# Substitutions in a minibinder against a DUF1450 protein

The surface covered by this binder lies on a DUF1450 domain-containing protein from Paenibacillaceae. It runs from a loop and a short helix across to neighboring strands. Aromatic side chains and a proline form its center, lysines and arginines line its rim, and exposed backbone offers hydrogen bonds on either side.

Target sequence: MANDIRICDKCRYIRVKTLLPKLKKLAPDADIRVGCKNYCGPCSRKAFIYVNGRYVTAQTEDEAVAKAKAFIKP

Starting binder, a helical protein of 82 residues: SVNRLIDAIMRLAKQGRRDEVVRRARRLANDPNASDDDLYEVSMNLLEAMIPSESEKARFANKYGGDARIWLRGAIDFVAAQ

Backbone model:
């Protein structure tokens, strides 16, 4: 089954333009959905990525990608 | 790290063991050394595991604003009321 990745286009700590290529490199066959998750508290303070039923959070986009790597299916 | 806690929460949630989910999450909420990152991460995953509706998760999360510990405690209280 394809990896299920979701990111927010309203988050202050990620940029969709830079994050999408990083996620495609990490998981080329992933189904990547972009949309507001309405997590205003975390969205204003942290980067976060949903990957396969799991949210990871970090202070930066690159840290969030690094944490998401652990939950990518081979 | 809180990965073991989140793994346990996800597993217990799938088994319908709400009391154990609450106990595990409350332990972190009461830990004065828990970081904001840990509190946010557990909160988001608790909501994902225990609240099936995306709109309900979002509405609930927005109710408590940006304070990580308050948000986690609110999520736990909601789950405990089931």
């Amino acid at each position: 089954m394809a990896n299920d990745i979701r990111i927010c286009d309203k988050c202050r700590y990620i940029r969709v333009k830079t994050l999408l290529p990083k996620l495609k490199k990490l998981a080329p066959d992933a189904d990547i959905r972009v949309g507001c998750k309405n997590y205003c508290g975390p969205c204003s303070r942290k980067a976060f990525i949903y990957v396969n039923g799991r949210y990871v959070t970090a202070q930066t986009e690159d840290e969030a990608v690094a944490k998401a790597k652990a939950f990518i299916k081979p | 790290s809180v990965n073991r806690l989140i793994d346990a929460i996800m597993r217990l949630a799938k088994q319908g063991r709400r009391d154990e989910v609450v106990r595990r999450a409350r332990r972190l909420a009461n830990d004065p050394n828990a970081s904001d990152d840990d509190l946010y991460e557990v909160s988001m995953n608790l909501l994902e595991a225990m609240i099936p509706s995306e709109s309900e998760k979002a509405r609930f999360a927005n109710k408590y604003g940006g304070d990580a510990r308050i948000w986690l405690r609110g999520a736990i209280d909601f789950v405990a009321a089931q």

All structures were computed rather than measured, and calculation likewise decided whether a substitution strengthened binding, weakened it or left it alone.

In the starting model, the binder's third helix lay across the center of the site. Its first helix reached target Arg54, its fourth followed the target from Lys37 to Cys40, and its fifth met target Tyr39 and Pro42. Each variant was made from, and compared with, the best design so far, called the baseline. All substitutions were in the binder.

## A58T

Binder Ala58, in the fourth helix, rested against target Asn38 and was replaced by threonine. Predicted binding was essentially unchanged, and the baseline was kept. Thr58 only grazed Asn38, while binder Tyr40 picked up a contact with target Gly41. This edge of the site apparently had room for a slightly larger, polar side chain but offered it little.

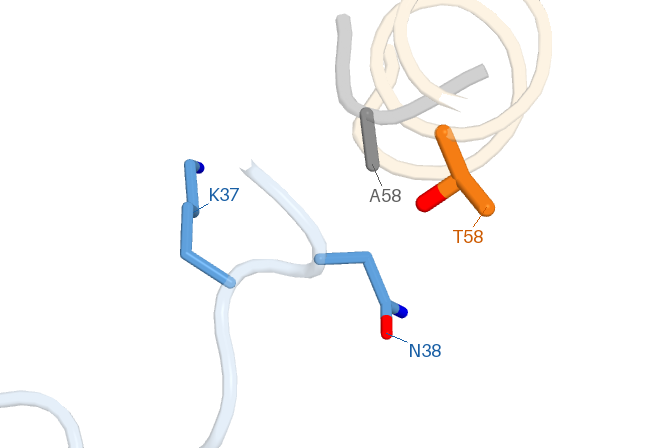
A58T beside target Lys37 and Asn38, with the old side chain in gray, the new one in orange and target residues in blue. Each close-up shows one of several predicted models, with close polar atoms joined by dashes; some don't hold up in repeat predictions, and the text doesn't count them.

## D37A and E41Y

Two acidic residues of the third helix were replaced together. Asp37 had formed a salt bridge with target Lys46 and a hydrogen bond from its backbone to Thr57. Glu41 had lain against target Val56 and Thr57, hydrogen bonded to Thr57 and paired with Lys67.

The calculation strongly disfavored this variant, and it was dropped. The binder could no longer be placed reliably on the target. Removing two carboxylates that faced lysines is a plausible cause, although their separate costs are unknown.

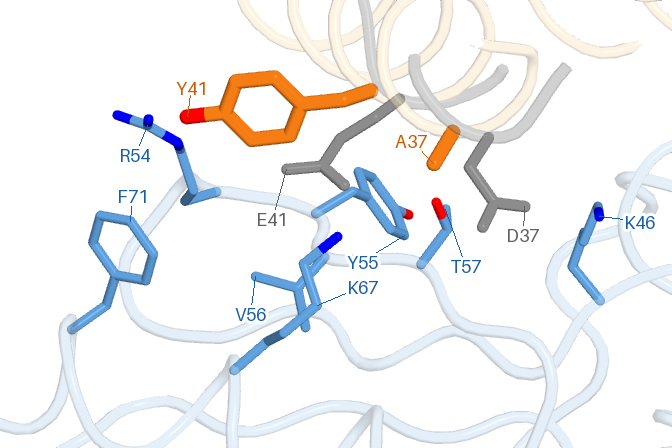
D37A and E41Y, with the variant laid onto the baseline's pose, near target Lys46, Val56, Thr57 and Lys67.

## G66L and W71F

Gly66, in the loop before the binder's fifth helix, hydrogen bonded through its backbone to target Arg45. Trp71, within that helix, touched target Tyr39 and Pro42. With leucine and phenylalanine in their places, the modelled interface improved, and both substitutions entered the baseline.

Leu66 kept the backbone bond and reached target Gly41, while Phe71 retained only Pro42. Binder Lys57 and Ala58 now met target Tyr39, although binder Asp37 came near the like charge of target Glu63. The smaller ring may have let the fourth helix settle against Tyr39, but neither substitution was tested alone.

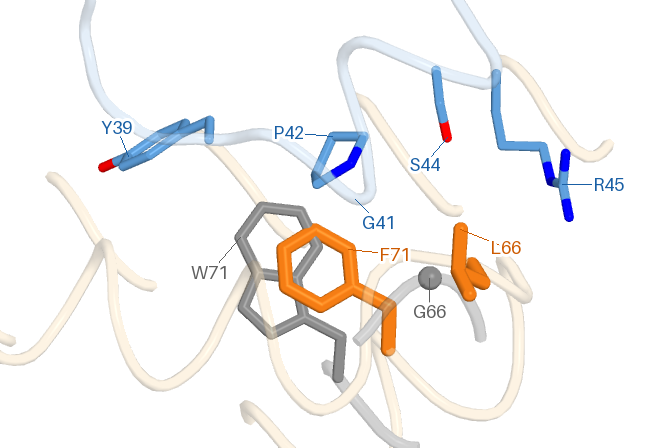
G66L and W71F with target Tyr39, Gly41, Pro42 and Arg45.

## N3Y and N62I

This variant replaced Asn3 of the first helix, which hydrogen bonded to target Arg54, and Asn62 of the fourth, which bonded to the backbone of target Asn38 and Cys40. The predicted effect was negative, so both asparagines stayed.

Tyr3 lay against target Phe71 instead, and Ile62 hardly reached Cys40. New hydrogen bonds appeared elsewhere, but binder Glu54 lost its salt bridge to target Lys37. The new contacts probably failed to make up for the amides' hydrogen bonds, which an isoleucine side chain cannot form at all.

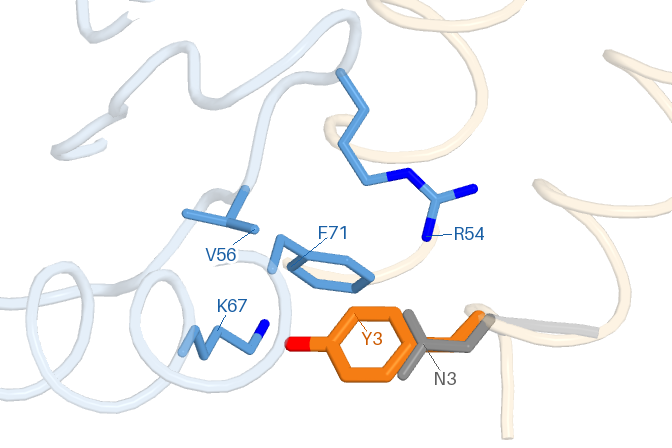
N3Y with target Arg54, Val56, Lys67 and Phe71.

## M44T and N45E

In the middle of the third helix, Met44 nestled among target Tyr39, Pro42, Phe48 and Tyr55, while Asn45 touched Tyr55 and bonded to its backbone. When they became threonine and glutamate, the modelled interface deteriorated sharply, and the pair was discarded.

No dependable bound arrangement emerged. Threonine is probably too short to fill the hydrophobic center, and a charged glutamate side chain cannot donate a hydrogen bond as asparagine can. Either loss, or both, could have been responsible.

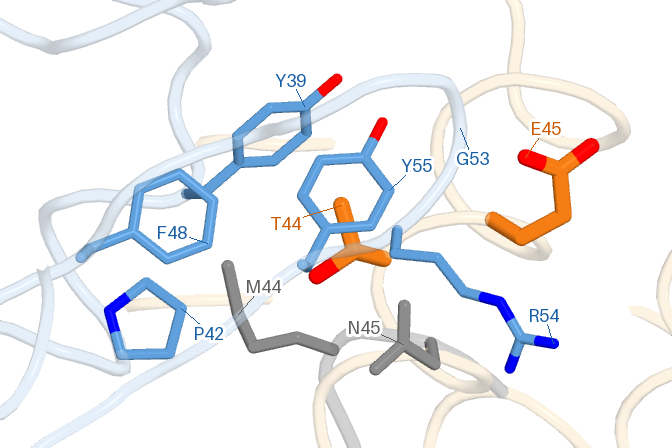
M44T and N45E with target Tyr39, Pro42, Phe48 and Tyr55.

## D7R and F71I

Asp7, in the first helix, formed a salt bridge with target Arg54, and binder Phe71 leaned on target Pro42. Exchanging them for arginine and isoleucine was predicted to diminish binding greatly, and the baseline stood.

Neither new residue held a lasting contact with the target, and binder Asn3 lost its backbone bond to Arg54. The charge reversal likely repelled Arg54, and isoleucine may have been too short to reach the proline. The two effects could not be separated.

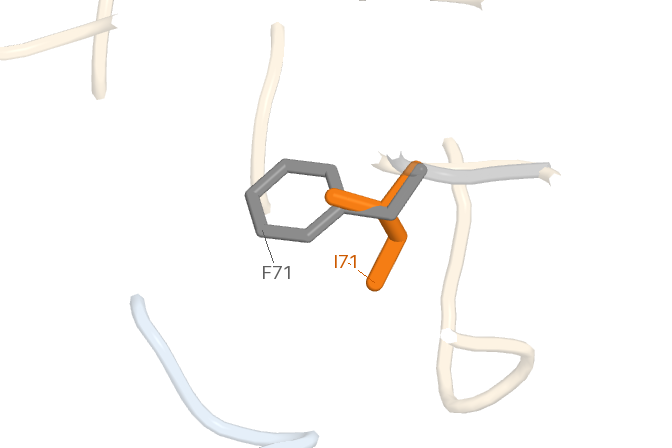
F71I, with the old binder laid onto the new pose and no target residue close enough to be drawn.

## D36E

Asp36, in the third helix, made only glancing contact with target Lys46 and was lengthened to glutamate. The calculation favored the substitution, which was carried forward.

Glu36 lay along Lys46 and formed salt bridges with both it and target Arg45. Since the charge was the same, the gain probably came from reach: one extra methylene group can bring a carboxylate within range of a basic patch.

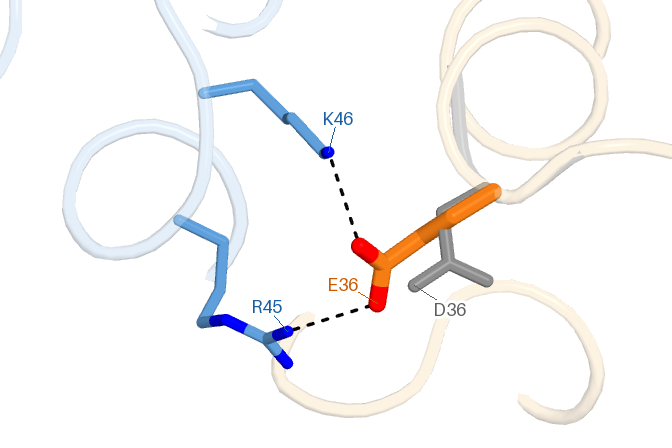
D36E with target Arg45 and Lys46.

## E48I and G65L

Isoleucine replaced Glu48, which sat in the third helix against target Tyr55, and leucine replaced loop residue Gly65, which skimmed target Gly41, Pro42 and Arg45. The modelled interface deteriorated, and neither was retained.

Ile48 touched both target Tyr50 and Tyr55, but Leu65 merely brushed Gly41, and binder Lys57 and Ala58 lost their contacts with the target loop. Glycine permits backbone angles that leucine resists, so an altered turn may have displaced the fourth helix. A cost from losing the glutamate is also possible.

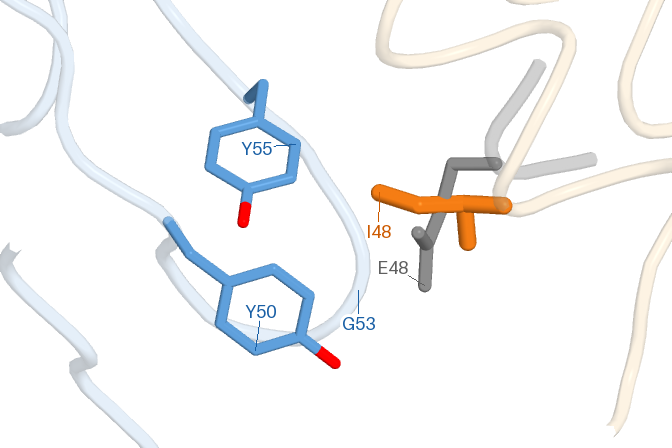
E48I with target Tyr50, Gly53 and Tyr55.

## L47M

Leu47 of the third helix had no consistent partner on the target. Changing it to methionine had a neutral predicted effect, so leucine remained. Met47 did reach target Tyr39, but the cost of ordering a flexible side chain may have offset the added contact.

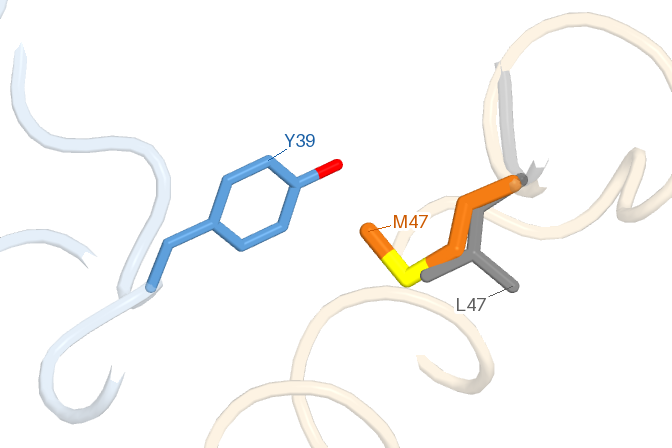
L47M with target Tyr39.

## L28F

Leu28, in the second helix and away from the interface, became phenylalanine. The calculation showed no real preference, and the baseline was unchanged. Phe28 also stayed clear of the target, and the binder seemed to accommodate the ring without consequence for the site.

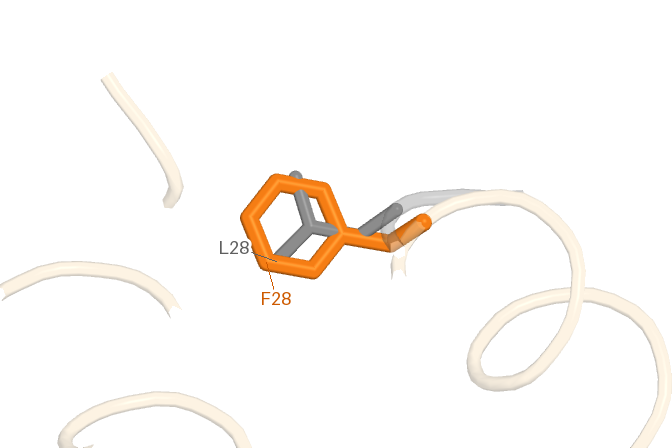
L28F, with no target residue near enough to be drawn.

## A58L and F71L

Leucine was placed at both binder Ala58, which by now touched target Asn38 and Tyr39, and binder Phe71, which covered target Pro42. The pair was disfavored by the calculation and set aside.

Leu58 kept only Tyr39, Leu71 scarcely met Pro42, and binder Lys57 lost its hold on Tyr39. Extra bulk at position 58 may have disturbed the fit against the loop. As with isoleucine earlier, an aliphatic residue at 71 also seemed a poor substitute for a ring against proline, though both were tested alongside another change.

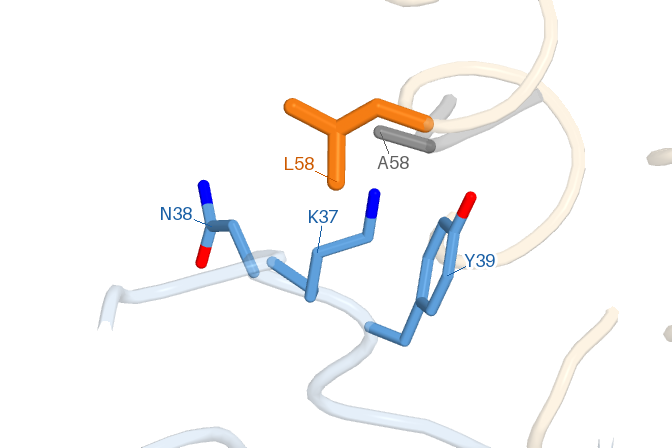
A58L with target Lys37, Asn38 and Tyr39.

## A61L

Ala61, in the fourth helix, sat against target Tyr39 and Pro42. Enlarging it to leucine was predicted to diminish binding, and alanine was kept.

Leu61 touched target Asn38 and Tyr39 but no longer Pro42. Binder Lys57 and Ala58 came away from Tyr39, and the salt bridge between binder Glu54 and target Lys37 disappeared. Despite new hydrogen bonds to target Thr57 elsewhere, the leucine probably acted as a wedge where a methyl group had allowed close approach.

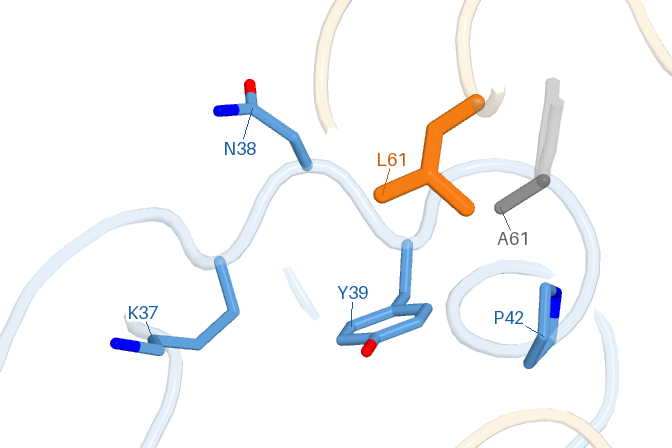
A61L with target Lys37, Asn38, Tyr39 and Pro42.

## Y40N

Tyr40 of the third helix, which spread its ring across target Pro42, Arg45 and Lys46, was changed to asparagine. The predicted effect was strongly negative, and the tyrosine stayed.

Asn40 touched only target Cys43, and even the distant backbone bond from binder Asn3 to target Arg54 was lost. A broad ring can cover a proline and the hydrocarbon stems of basic side chains, so tyrosine likely served as an anchor that a small amide could not replace.

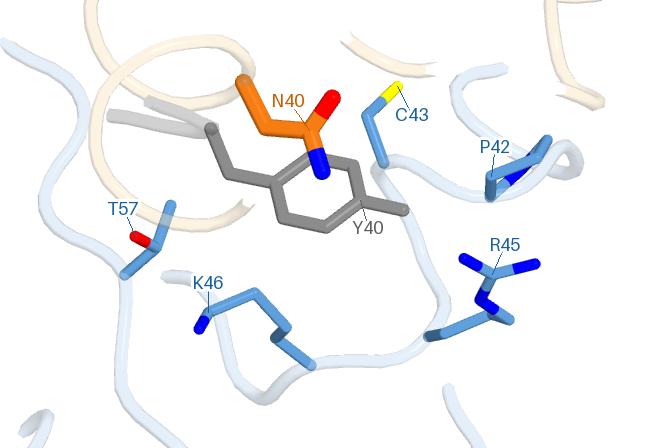
Y40N with target Pro42, Cys43, Arg45 and Lys46.

## F60I

Phe60 lay in the fourth helix without any persistent target contact. With isoleucine there, the modelled interface improved, and this variant became the baseline. Ile60 did not engage the target either, so the contacts do not explain the gain. An effect on the binder's internal packing is one possibility.

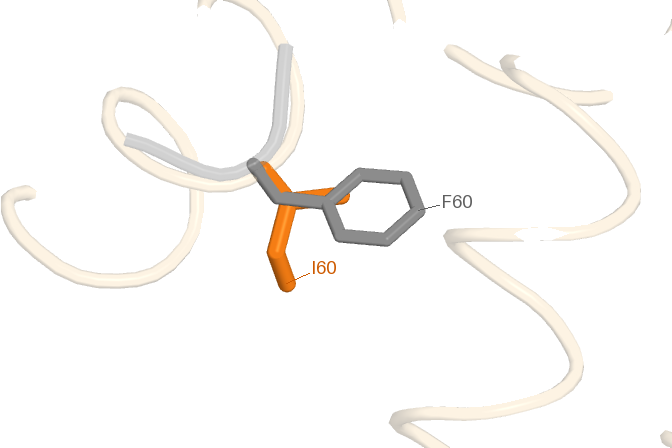
F60I, with no target residue within drawing distance.

## I6V

Ile6, resting on target Arg54 from the first helix, was shortened to valine. Predicted binding held about level, and the substitution was not adopted. Val6 made the same contact, which suggests that either branched side chain was long enough.

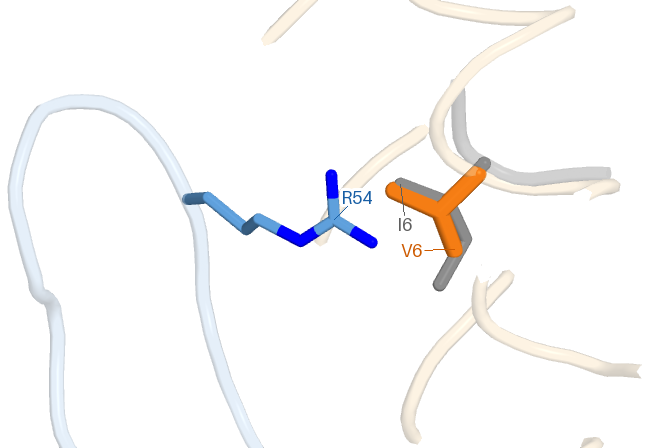
I6V with target Arg54.

## M10R and K57Q

Met10 of the first helix lightly touched target Gly53, and Lys57 of the fourth lay along target Tyr39. Their replacement by arginine and glutamine was disfavored by the calculation, leaving the baseline in place.

Arg10 bonded to the backbone of Gly53 but approached the positive charge of target Arg54. Gln57 kept the Tyr39 contact and hydrogen bonded to target Lys37 and Tyr39. Meanwhile, binder Glu54 lost its salt bridge, and binder Tyr40 and Met44 lost contact with target Phe48 and Pro42, respectively. Repulsion and poorer central packing may have outweighed the added hydrogen bonds.

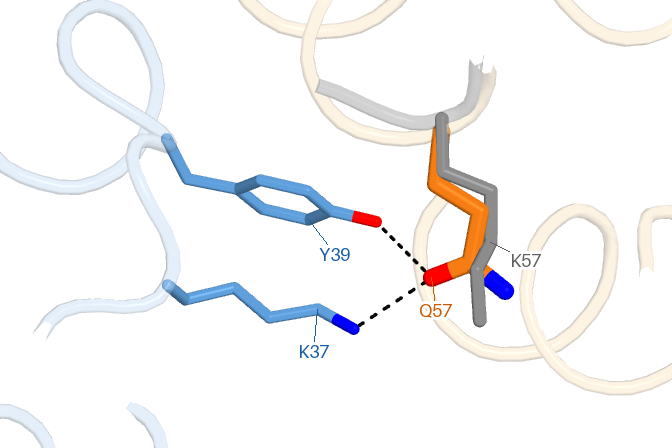
K57Q with target Lys37 and Tyr39.

## L66D

Loop residue Leu66, which touched target Gly41 and bonded through its backbone to Arg45, became aspartate. The modelled interface was neither better nor worse overall, and leucine was retained.

Asp66 preserved the backbone bond but gave up Gly41, and binder Glu36 lost its salt bridge to Arg45. The backbone thus seemed to matter more here than the side chain. This hints, without proving it, that W71F contributed to the earlier paired gain.

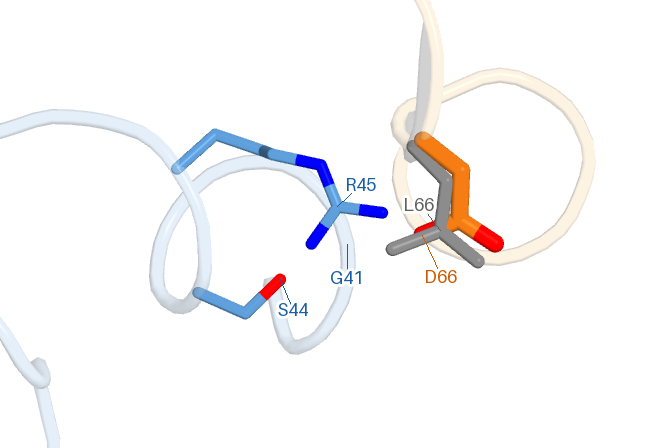
L66D with target Gly41, Ser44 and Arg45.

## The design with D36E, F60I, G66L and W71F

The best design of the series carried these four substitutions, which together were predicted to boost binding greatly over the start. Its interface was modelled with confidence.

Final sequence: SVNRLIDAIMRLAKQGRRDEVVRRARRLANDPNASEDDLYEVSMNLLEAMIPSESEKARIANKYGLDARIFLRGAIDFVAAQ

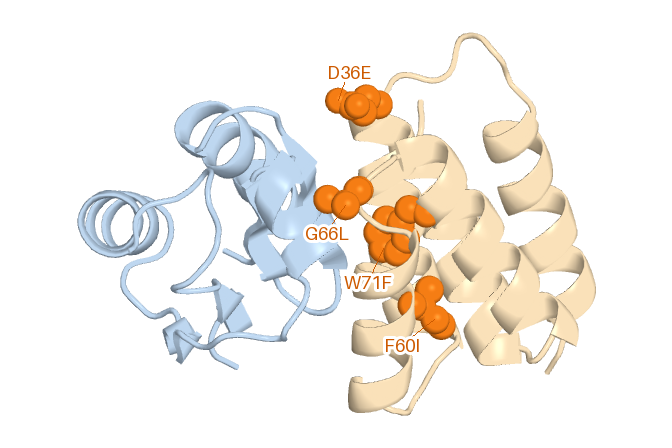
The whole final complex, with the target in pale blue, the binder in pale orange and the side chains of D36E, F60I, G66L and W71F as orange spheres.

## What this target wants from a binder

The predictions favor a third helix that covers the target's center with large side chains. Binder Tyr40, against target Pro42, Arg45, Lys46 and Phe48, has the clearest individual support. Hydrophobic Met44 and its hydrogen-bonding neighbor Asn45 mattered as a pair.

Around that center, the calculations prefer acidic residues facing the basic rim. In the final model, binder Asp7 paired with target Arg54, Glu36 with Arg45 and Lys46, Asp37 with Lys46, Glu41 with Lys67, and Glu54 with Lys37. At position 36, the longer acid was favored.

Along the target loop, the models favor close approach, with alanine at binder position 61, probably a small residue at 58, and an amide at 62 to bond with the target backbone. They also favor isoleucine at 60, which makes no direct contact, and, on evidence from paired substitutions, phenylalanine at 71 against target Pro42. Binder positions 6, 28, 47 and 66 tolerated the alternatives tried.

The predictions argue against shrinking the central anchors, stripping acids from the rim, placing positive charge near target Arg54, and adding bulk where the fourth helix meets the target loop. Several variants gained contacts locally while losing established ones elsewhere, so each substitution is best judged by its modelled effect on the whole interface.